# Fitting a helical minibinder to an ANTAR domain-containing protein

This site poses a mixed chemical problem. Arginines and a histidine sit among small and aliphatic side chains on the target's helices, and a neighbouring loop presents threonines and a phenylalanine. A binder must accommodate charge, polar groups and nonpolar surface all at once.

The target is an ANTAR domain-containing protein from Micromonosporaceae, possibly a single domain of it: MSTTTLSKSAATPQRLRSAVKRRTTFDTARAEALFASRLQPSDQPTAVQVRAAITVTLHALGIRGCAARLAEETGEHPEASARRMSWAIAVIRSM

The starting binder has 86 residues: SELQELKLEALELKEIMEQFPNFSEEERKELIKEIEELIKKAGIDPKKAEKIKKEAEKVYKETGDLEKAERVYLDKLIDLVLKSLQ

Predicted starting complex, target first:
């Protein structure tokens, strides 16, 4: 599915924002908390595990702390962070 | 397992509420919508939710403070879900 055919920067960021906006305001916070959690895609976590990890991580870091961790990891490991954030968004959308 | 997922969803929403000491109007509306959907998914008697709504409306009538009334509503709805799913 062709990020290469839609890889013009204006189209790509707009589509990501639109997908998040169609859900709820808090789905961004959920995805960022999942990103900041200790869960790995290879764990293939259940919805129960995901919600527990989000709750624990929000409690420990707060919404702003999760966003800061995303920014830090993206600065140090941009490709890995983008893949992990894509995973987190997909998990939240499937819930 | 479905009931456990609903309980965890309620706990998550409670944690989100604690991270926003001053909700925007939009955030409060979204939280209300999420917990009302959770009430439906959990099969909780809608008359119990309606009673809580009337209690919150009374708070609004007595104080004129919509945010306070909405906080009372949210707190009581979350407690209802958690109590119902014990």
């Amino acid at each position: 599915m062709s990020t290469t055919t839609l890889s013009k920067s204006a189209a790509t960021p707009q589509r990501l924002r639109s997908a998040v906006k169609r859900r709820t305001t808090f789905d961004t916070a959920r995805a960022e908390a999942l990103f900041a959690s200790r869960l790995q895609p290879s764990d293939q976590p259940t919805a129960v595990q995901v919600r527990a990890a989000i709750t624990v991580t929000l409690h420990a870091l707060g919404i702003r702390g999760c966003a800061a961790r995303l920014a830090e990891e993206t600065g140090e490991h941009p490709e890995a962070s983008a893949r992990r954030m894509s995973w987190a968004i997909a998990v939240i959308r499937s819930m | 397992s479905e009931l456990q997922e609903l309980k965890l969803e309620a706990l998550e929403l409670k944690e989100i509420m604690e991270q926003f000491p001053n909700f925007s109007e939009e955030e409060r509306k979204e939280l209300i919508k999420e917990i009302e959907e959770l009430i439906k998914k959990a099969g909780i008697d809608p008359k119990k939710a309606e009673k809580i709504k009337k209690e919150a409306e009374k708070v609004y009538k007595e104080t004129g403070d919509l945010e306070k009334a909405e906080r009372v509503y949210l707190d009581k709805l979350i407690d209802l879900v958690l109590k119902s799913l014990q």

Every structure and binding outcome here comes from computation, not experiment. Each mutant is built on and compared with the best design so far, the template. Initially, the binder's first helix runs along target V48, R51, I54, T55, L58, H59 and I63, while its second faces target T24, F26 and R30.

## E34K

Where E34K is made, predicted affinity slips. Binder E34, on the second helix, hydrogen-bonds to target T24 and forms a salt bridge with R30. Lysine gives up both and packs on target F26 instead. Placing a positive charge near an arginine is a plausible part of the cost.

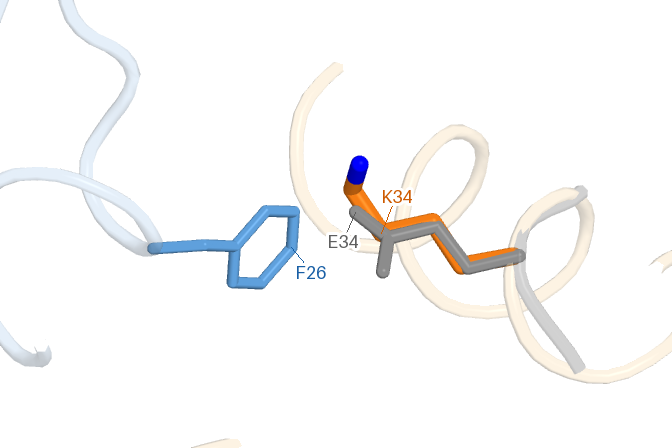
E34K beside target F26, with the old side chain gray, the new one orange and the target's residues blue. Here and below, any dashes link polar atoms that lie close in one sampled model; the text counts only contacts that most of the models share.

## E15R and F20Y

With E15R and F20Y in place, the binder is predicted to roughly match the template, which stays. On the first helix, E15 lies against target T55, L58 and H59 and hydrogen-bonds to the histidine. Arginine loses T55 but keeps the rest, suggesting that reach and hydrogen bonding matter more here than charge. Binder loop position 20 makes no steady contact with either ring.

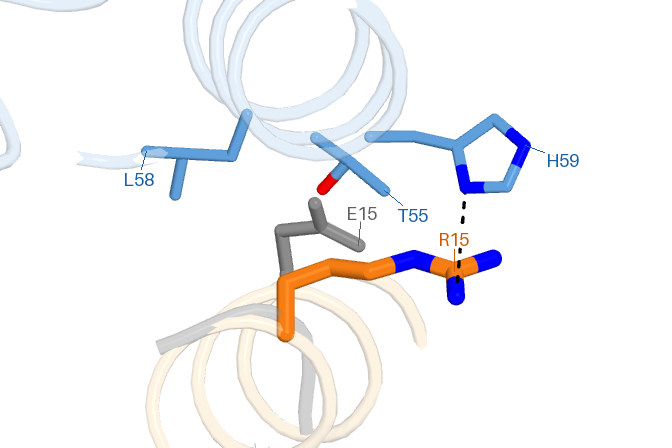
E15R with target T55, L58 and H59.

## L8F and E9D

Together, L8F and E9D appear to compromise binding in the model. On the first helix, F8 keeps leucine's contacts with target V48 and R51 and adds A52. D9 retains the salt bridge to R51 but no longer packs against it, as expected of a shorter side chain. Either substitution could be responsible.

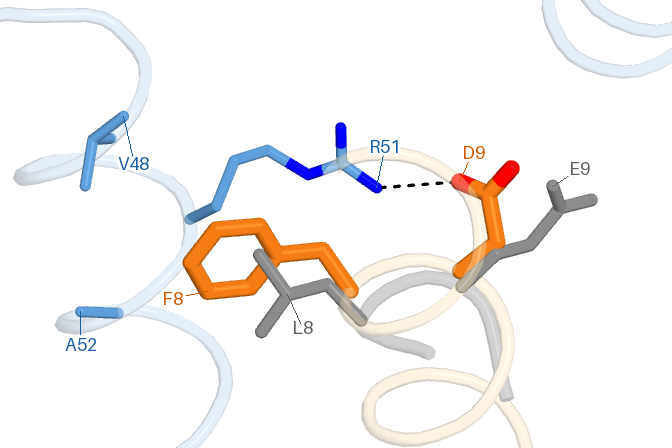
L8F and E9D with target V48, R51 and A52.

## E12L

E12L lowers predicted affinity. Binder E12, midway along the first helix, forms salt bridges with target R30 and R51 while packing on R30 and I54. Leucine keeps that packing and adds L58, but cannot pair with a charge. Although binder E9 picks up a bridge to R30, a carboxylate between the arginines seems worth more than extra nonpolar contact.

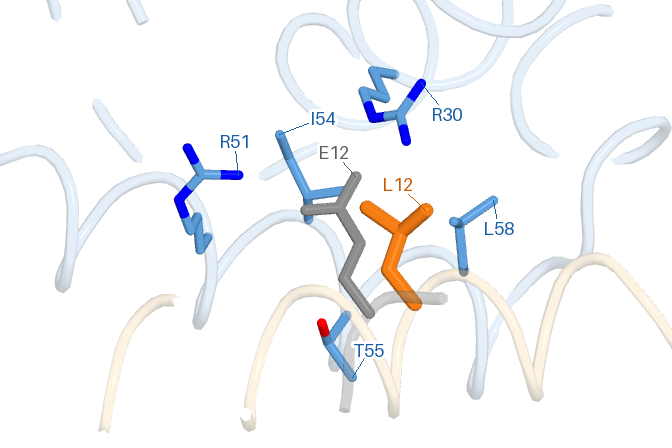
E12L among target R30, R51, I54, T55 and L58.

## E34F

With E34F, the binder is predicted to fall far short of the template. Phenylalanine cannot reproduce the glutamate's polar bonds to target T24 and R30. The mutant yields no reliable docked structure, however, so we cannot say what the ring does instead.

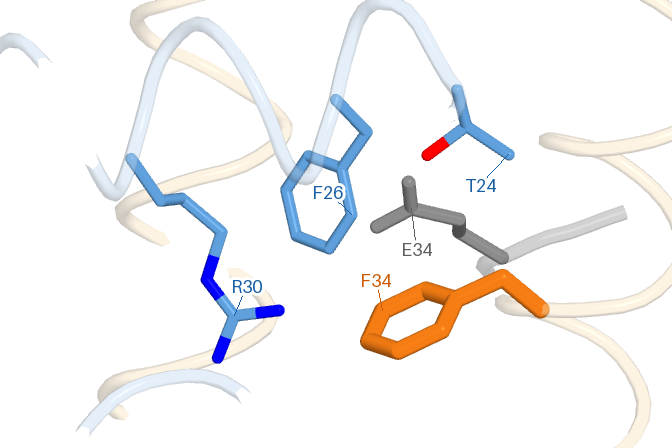
E34F with target T24, F26 and R30.

## Q4Y and E15H

Q4Y with E15H appears to weaken modelled binding. Near the start of the first helix, tyrosine rests on target V48 just as glutamine does. Binder H15 still touches target H59 but loses the hydrogen bond, along with T55 and L58. That makes position 15 the likelier culprit, though the pair is not separated.

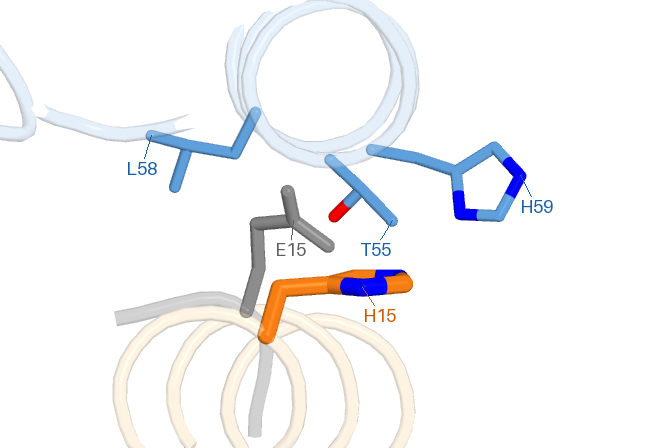
E15H with target T55, L58 and H59.

## L13E and E27Y

Where L13E and E27Y are made, predicted affinity drops sharply. In the template, L13 on the first helix only grazes target R30, and E27 on the second only brushes T25 and F26. The mutant cannot be placed with confidence, and such faint contacts do not explain the loss.

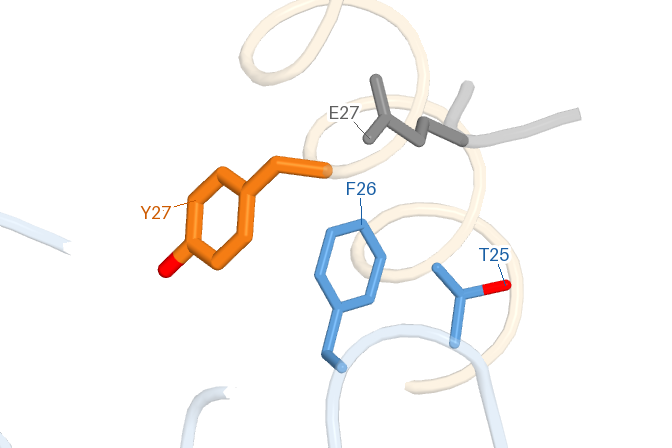
E27Y with target T25 and F26, the mutant overlaid on the earlier pose.

## Q19A and E34Y

Carrying Q19A and E34Y, the binder greatly underperforms the template in the prediction. Alanine, late in the first helix, still touches target I63. Y34 trades the polar bonds to target T24 and R30 for packing on F26. Binder L13 and I16 gain contacts while Q4, E12 and E30 lose some, so the cause is hard to localize.

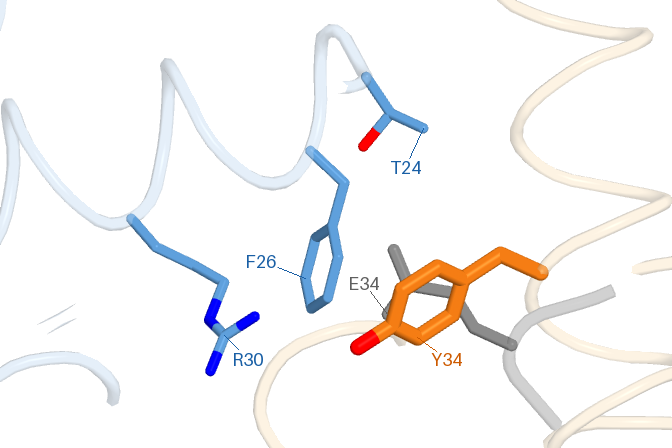
E34Y with target T24, F26 and R30.

## L13M and K33E

L13M with K33E appears to boost computed binding, and this mutant becomes the template. Neither M13 nor E33, on the second helix, touches the target steadily, so the effect is probably indirect. Binder Q19 and E30 gain hydrogen bonds to the backbone of target L58 and T25, respectively, and L8 reaches A52. Replacing lysine with glutamate might also suit an arginine-rich site.

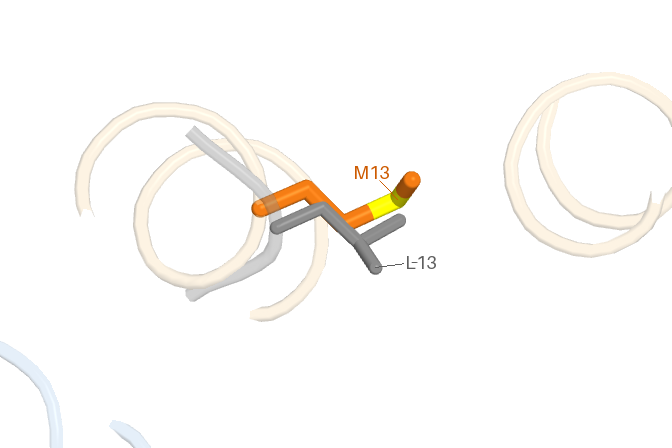
L13M, with no target residue close enough to draw.

## L11M and E15P

Where L11M and E15P are made, predicted affinity falls. Position 11, on the first helix, only skims target T55 as either residue. Proline packs on target T55, L58 and H59 but forfeits the glutamate's hydrogen bonds to the H59 side chain and backbone. The pose shifts, and binder Q19 loses its hydrogen bond to target L58.

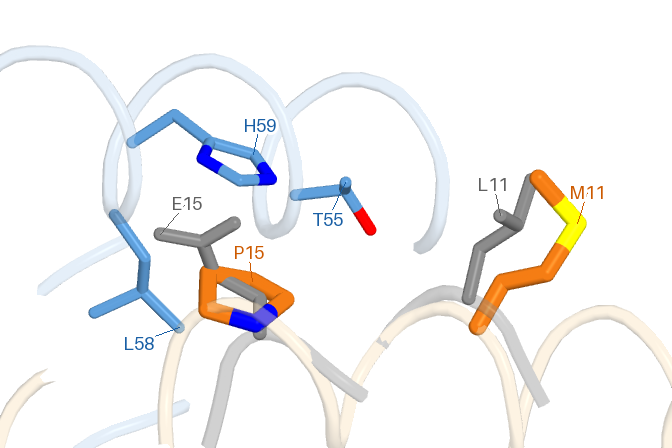
E15P and L11M with target T55, L58 and H59.

## E15P

With E15P alone, the binder is predicted to underperform the template, so proline needs no help from L11M to do harm. P15 touches only target T55, the pose again moves, and binder F20 leaves target F26 and I63. Proline offers no hydrogen bond to H59 and, lacking a backbone NH, may also distort the helix.

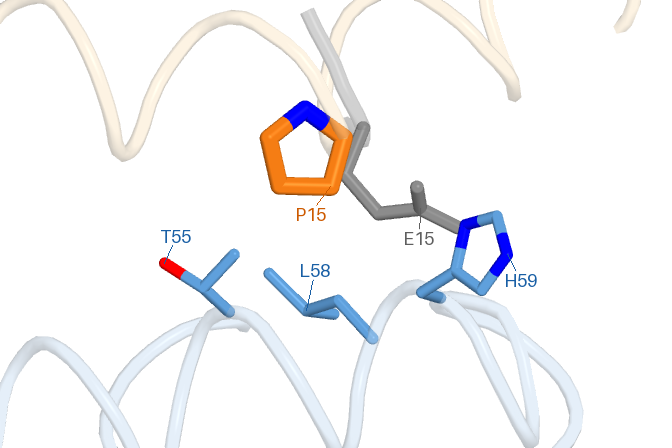
E15P with target T55, L58 and H59.

## E15Q and K53T

In the calculation, E15Q with K53T appears to impair binding. Glutamine packs on target T55 and L58 and hydrogen-bonds to the T55 backbone, but abandons H59. Binder position 53, on the third helix, has no steady target contact before or after. Losing H59 is the more visible explanation, though it is not isolated.

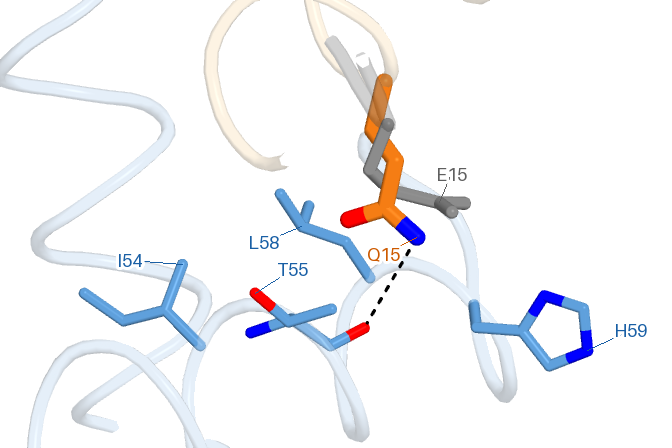
E15Q with target I54, T55, L58 and H59.

## E70G

Where E70G is made, predicted affinity climbs, and the substitution is carried forward. Position 70, on the fourth helix, makes no steady target contact as either residue. Binder E15, I16 and F20 gain packing on target T55, R30 and T25, respectively, while E30 lets go of T25. The contacts do not reveal how glycine brings this about.

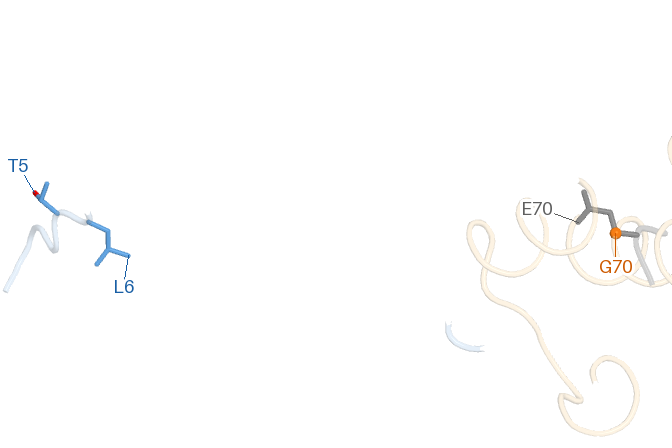
E70G with target T5 and L6.

## L3E and L11M

With L3E and L11M, the binder is expected to bind about as well as the template, which is retained. Position 3, at the start of the first helix, stays off the target, and M11 grazes target T55 as leucine does. A like-charge approach between binder E34 and target D27 disappears without evident benefit.

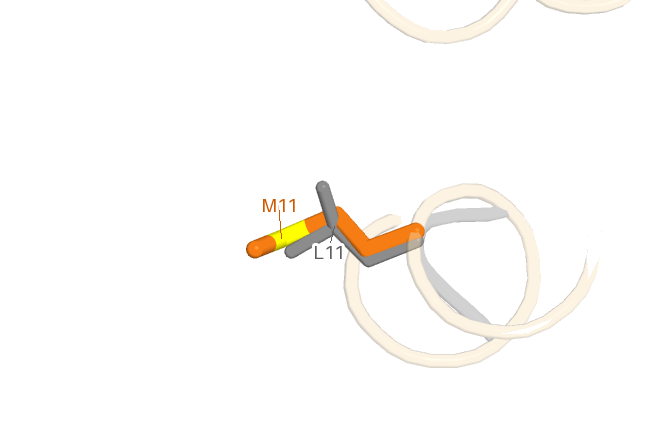
L11M, with no target residue near enough to show.

## E15P and E34W

E15P with E34W appears to compromise modelled binding severely. Proline touches target L58 and H59 without the hydrogen bond. Tryptophan packs on target F26 and R30, replacing both the R30 salt bridge and the unfavorable approach to D27. The pose shifts, and binder E5, E9 and E12 lose packing. Proline is already costly alone, so tryptophan's share is unclear.

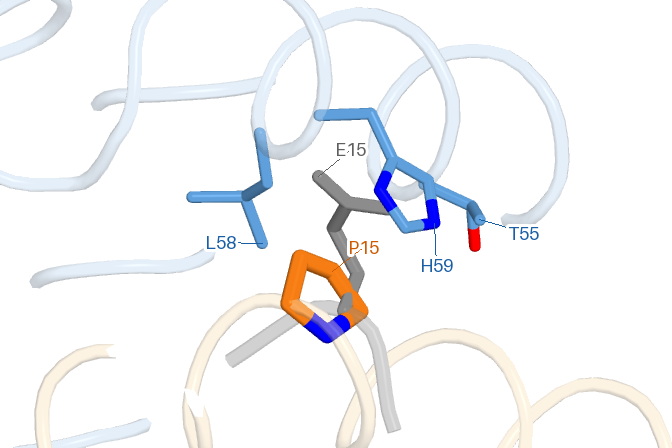
E15P with target T55, L58 and H59.

## E27L

E27L sends predicted affinity steeply down. In this template, binder E27 packs on target F26. Leucine keeps that contact and adds T25, but binder F23 loses its hold on F26. A branched, nonpolar side chain may disturb how the binder gathers around that ring.

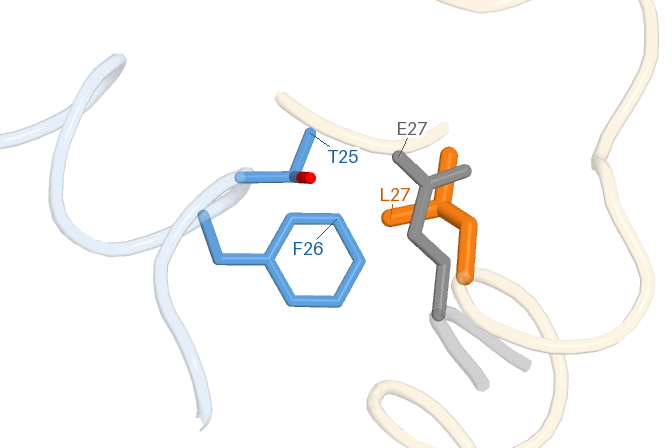
E27L with target T25 and F26.

## L11M and E34W

With L11M and E34W, the binder is predicted to outperform the template and replaces it. M11 still only grazes target T55. W34 gives up the R30 salt bridge, removes the like-charge approach to D27 and packs on target R23, where an indole could make a cation–π interaction. Binder E30 gains hydrogen bonds to the backbone of target T24 and T25.

Since L11M makes little difference alongside L3E, tryptophan is the likelier contributor, although it is never tested alone. The bridge from position 34 is evidently dispensable in this setting.

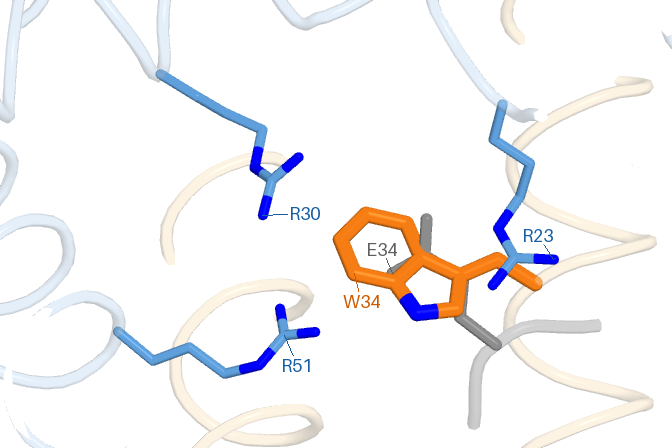
E34W with target R23, R30 and R51.

## E27W

E27W appears to cut computed binding drastically. Tryptophan touches target T25 and F26, as glutamate now does, but the pose shifts and binder L8 loses target A52. As with leucine here, binder F23 parts from target F26, suggesting that a hydrophobe at 27 disrupts its neighbour's packing.

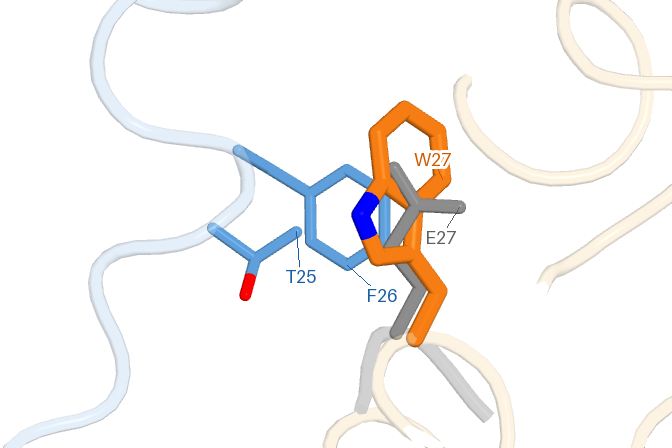
E27W with target T25 and F26.

## E9M and F20L

Where E9M and F20L are made, predicted affinity plunges. Methionine packs on target R51 but cannot form the salt bridge, although binder E5 gains one. Leucine keeps target I63 but loses F26, as does binder F23. Both the lost charge and the lost aromatic ring are plausible causes.

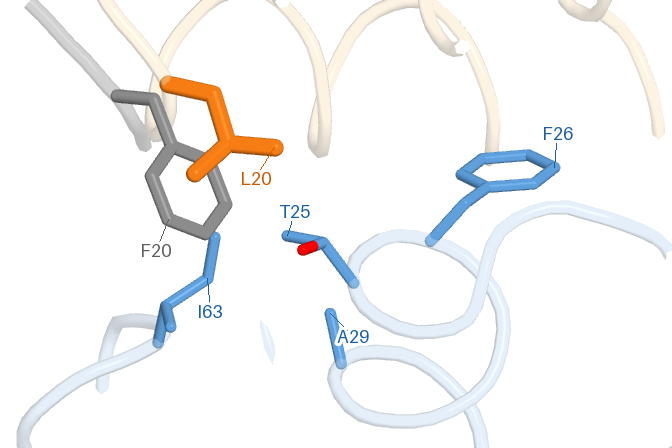
F20L with target T25, F26, A29 and I63.

## The final design

The best design carries L11M, L13M, K33E, E34W and E70G. It is predicted to bind far better than the start, with a confidently modelled interface.

Its sequence is: SELQELKLEAMEMKEIMEQFPNFSEEERKELIEWIEELIKKAGIDPKKAEKIKKEAEKVYKETGDLEKAGRVYLDKLIDLVLKSLQ

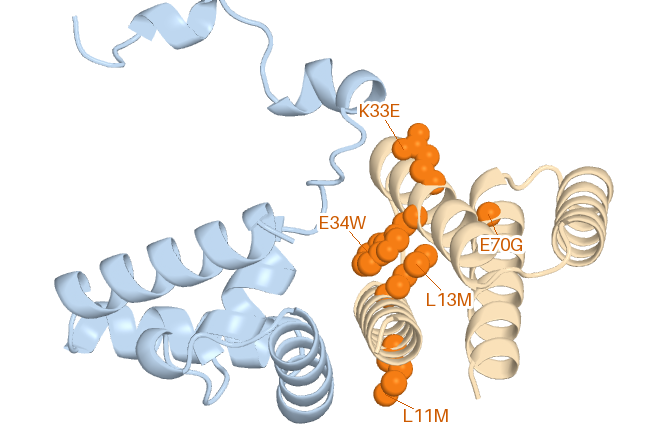
The final complex, target pale blue and binder pale orange, with side chains that differ from the start as orange spheres.

## What this target wants

Along the binder's first helix, the predictions favor glutamates at 9 and 12, pairing with target R51 and, from 12, R30. Leucine at 8 covers target V48 and A52. Position 15 suits a long side chain that hydrogen-bonds to target H59, as glutamate and arginine do, while Q19 bonds to the backbone of target L58 and I63.

At the target's loop, the models favor surrounding F26 with binder I16, F20, F23 and L31, and keeping glutamate at 27. Binder E30 bonds to target T24 and T25, while W34 and E37 engage R23. Position 34 depends on context: tryptophan is favored when it lies on R23, whereas mutants whose residue 34 settles on F26 fare worse.

The predictions argue against proline at 15, leucine in place of the charge at 12, and large hydrophobes at 27. They also reward some changes away from the interface, notably glycine at 70, for reasons the contacts leave open.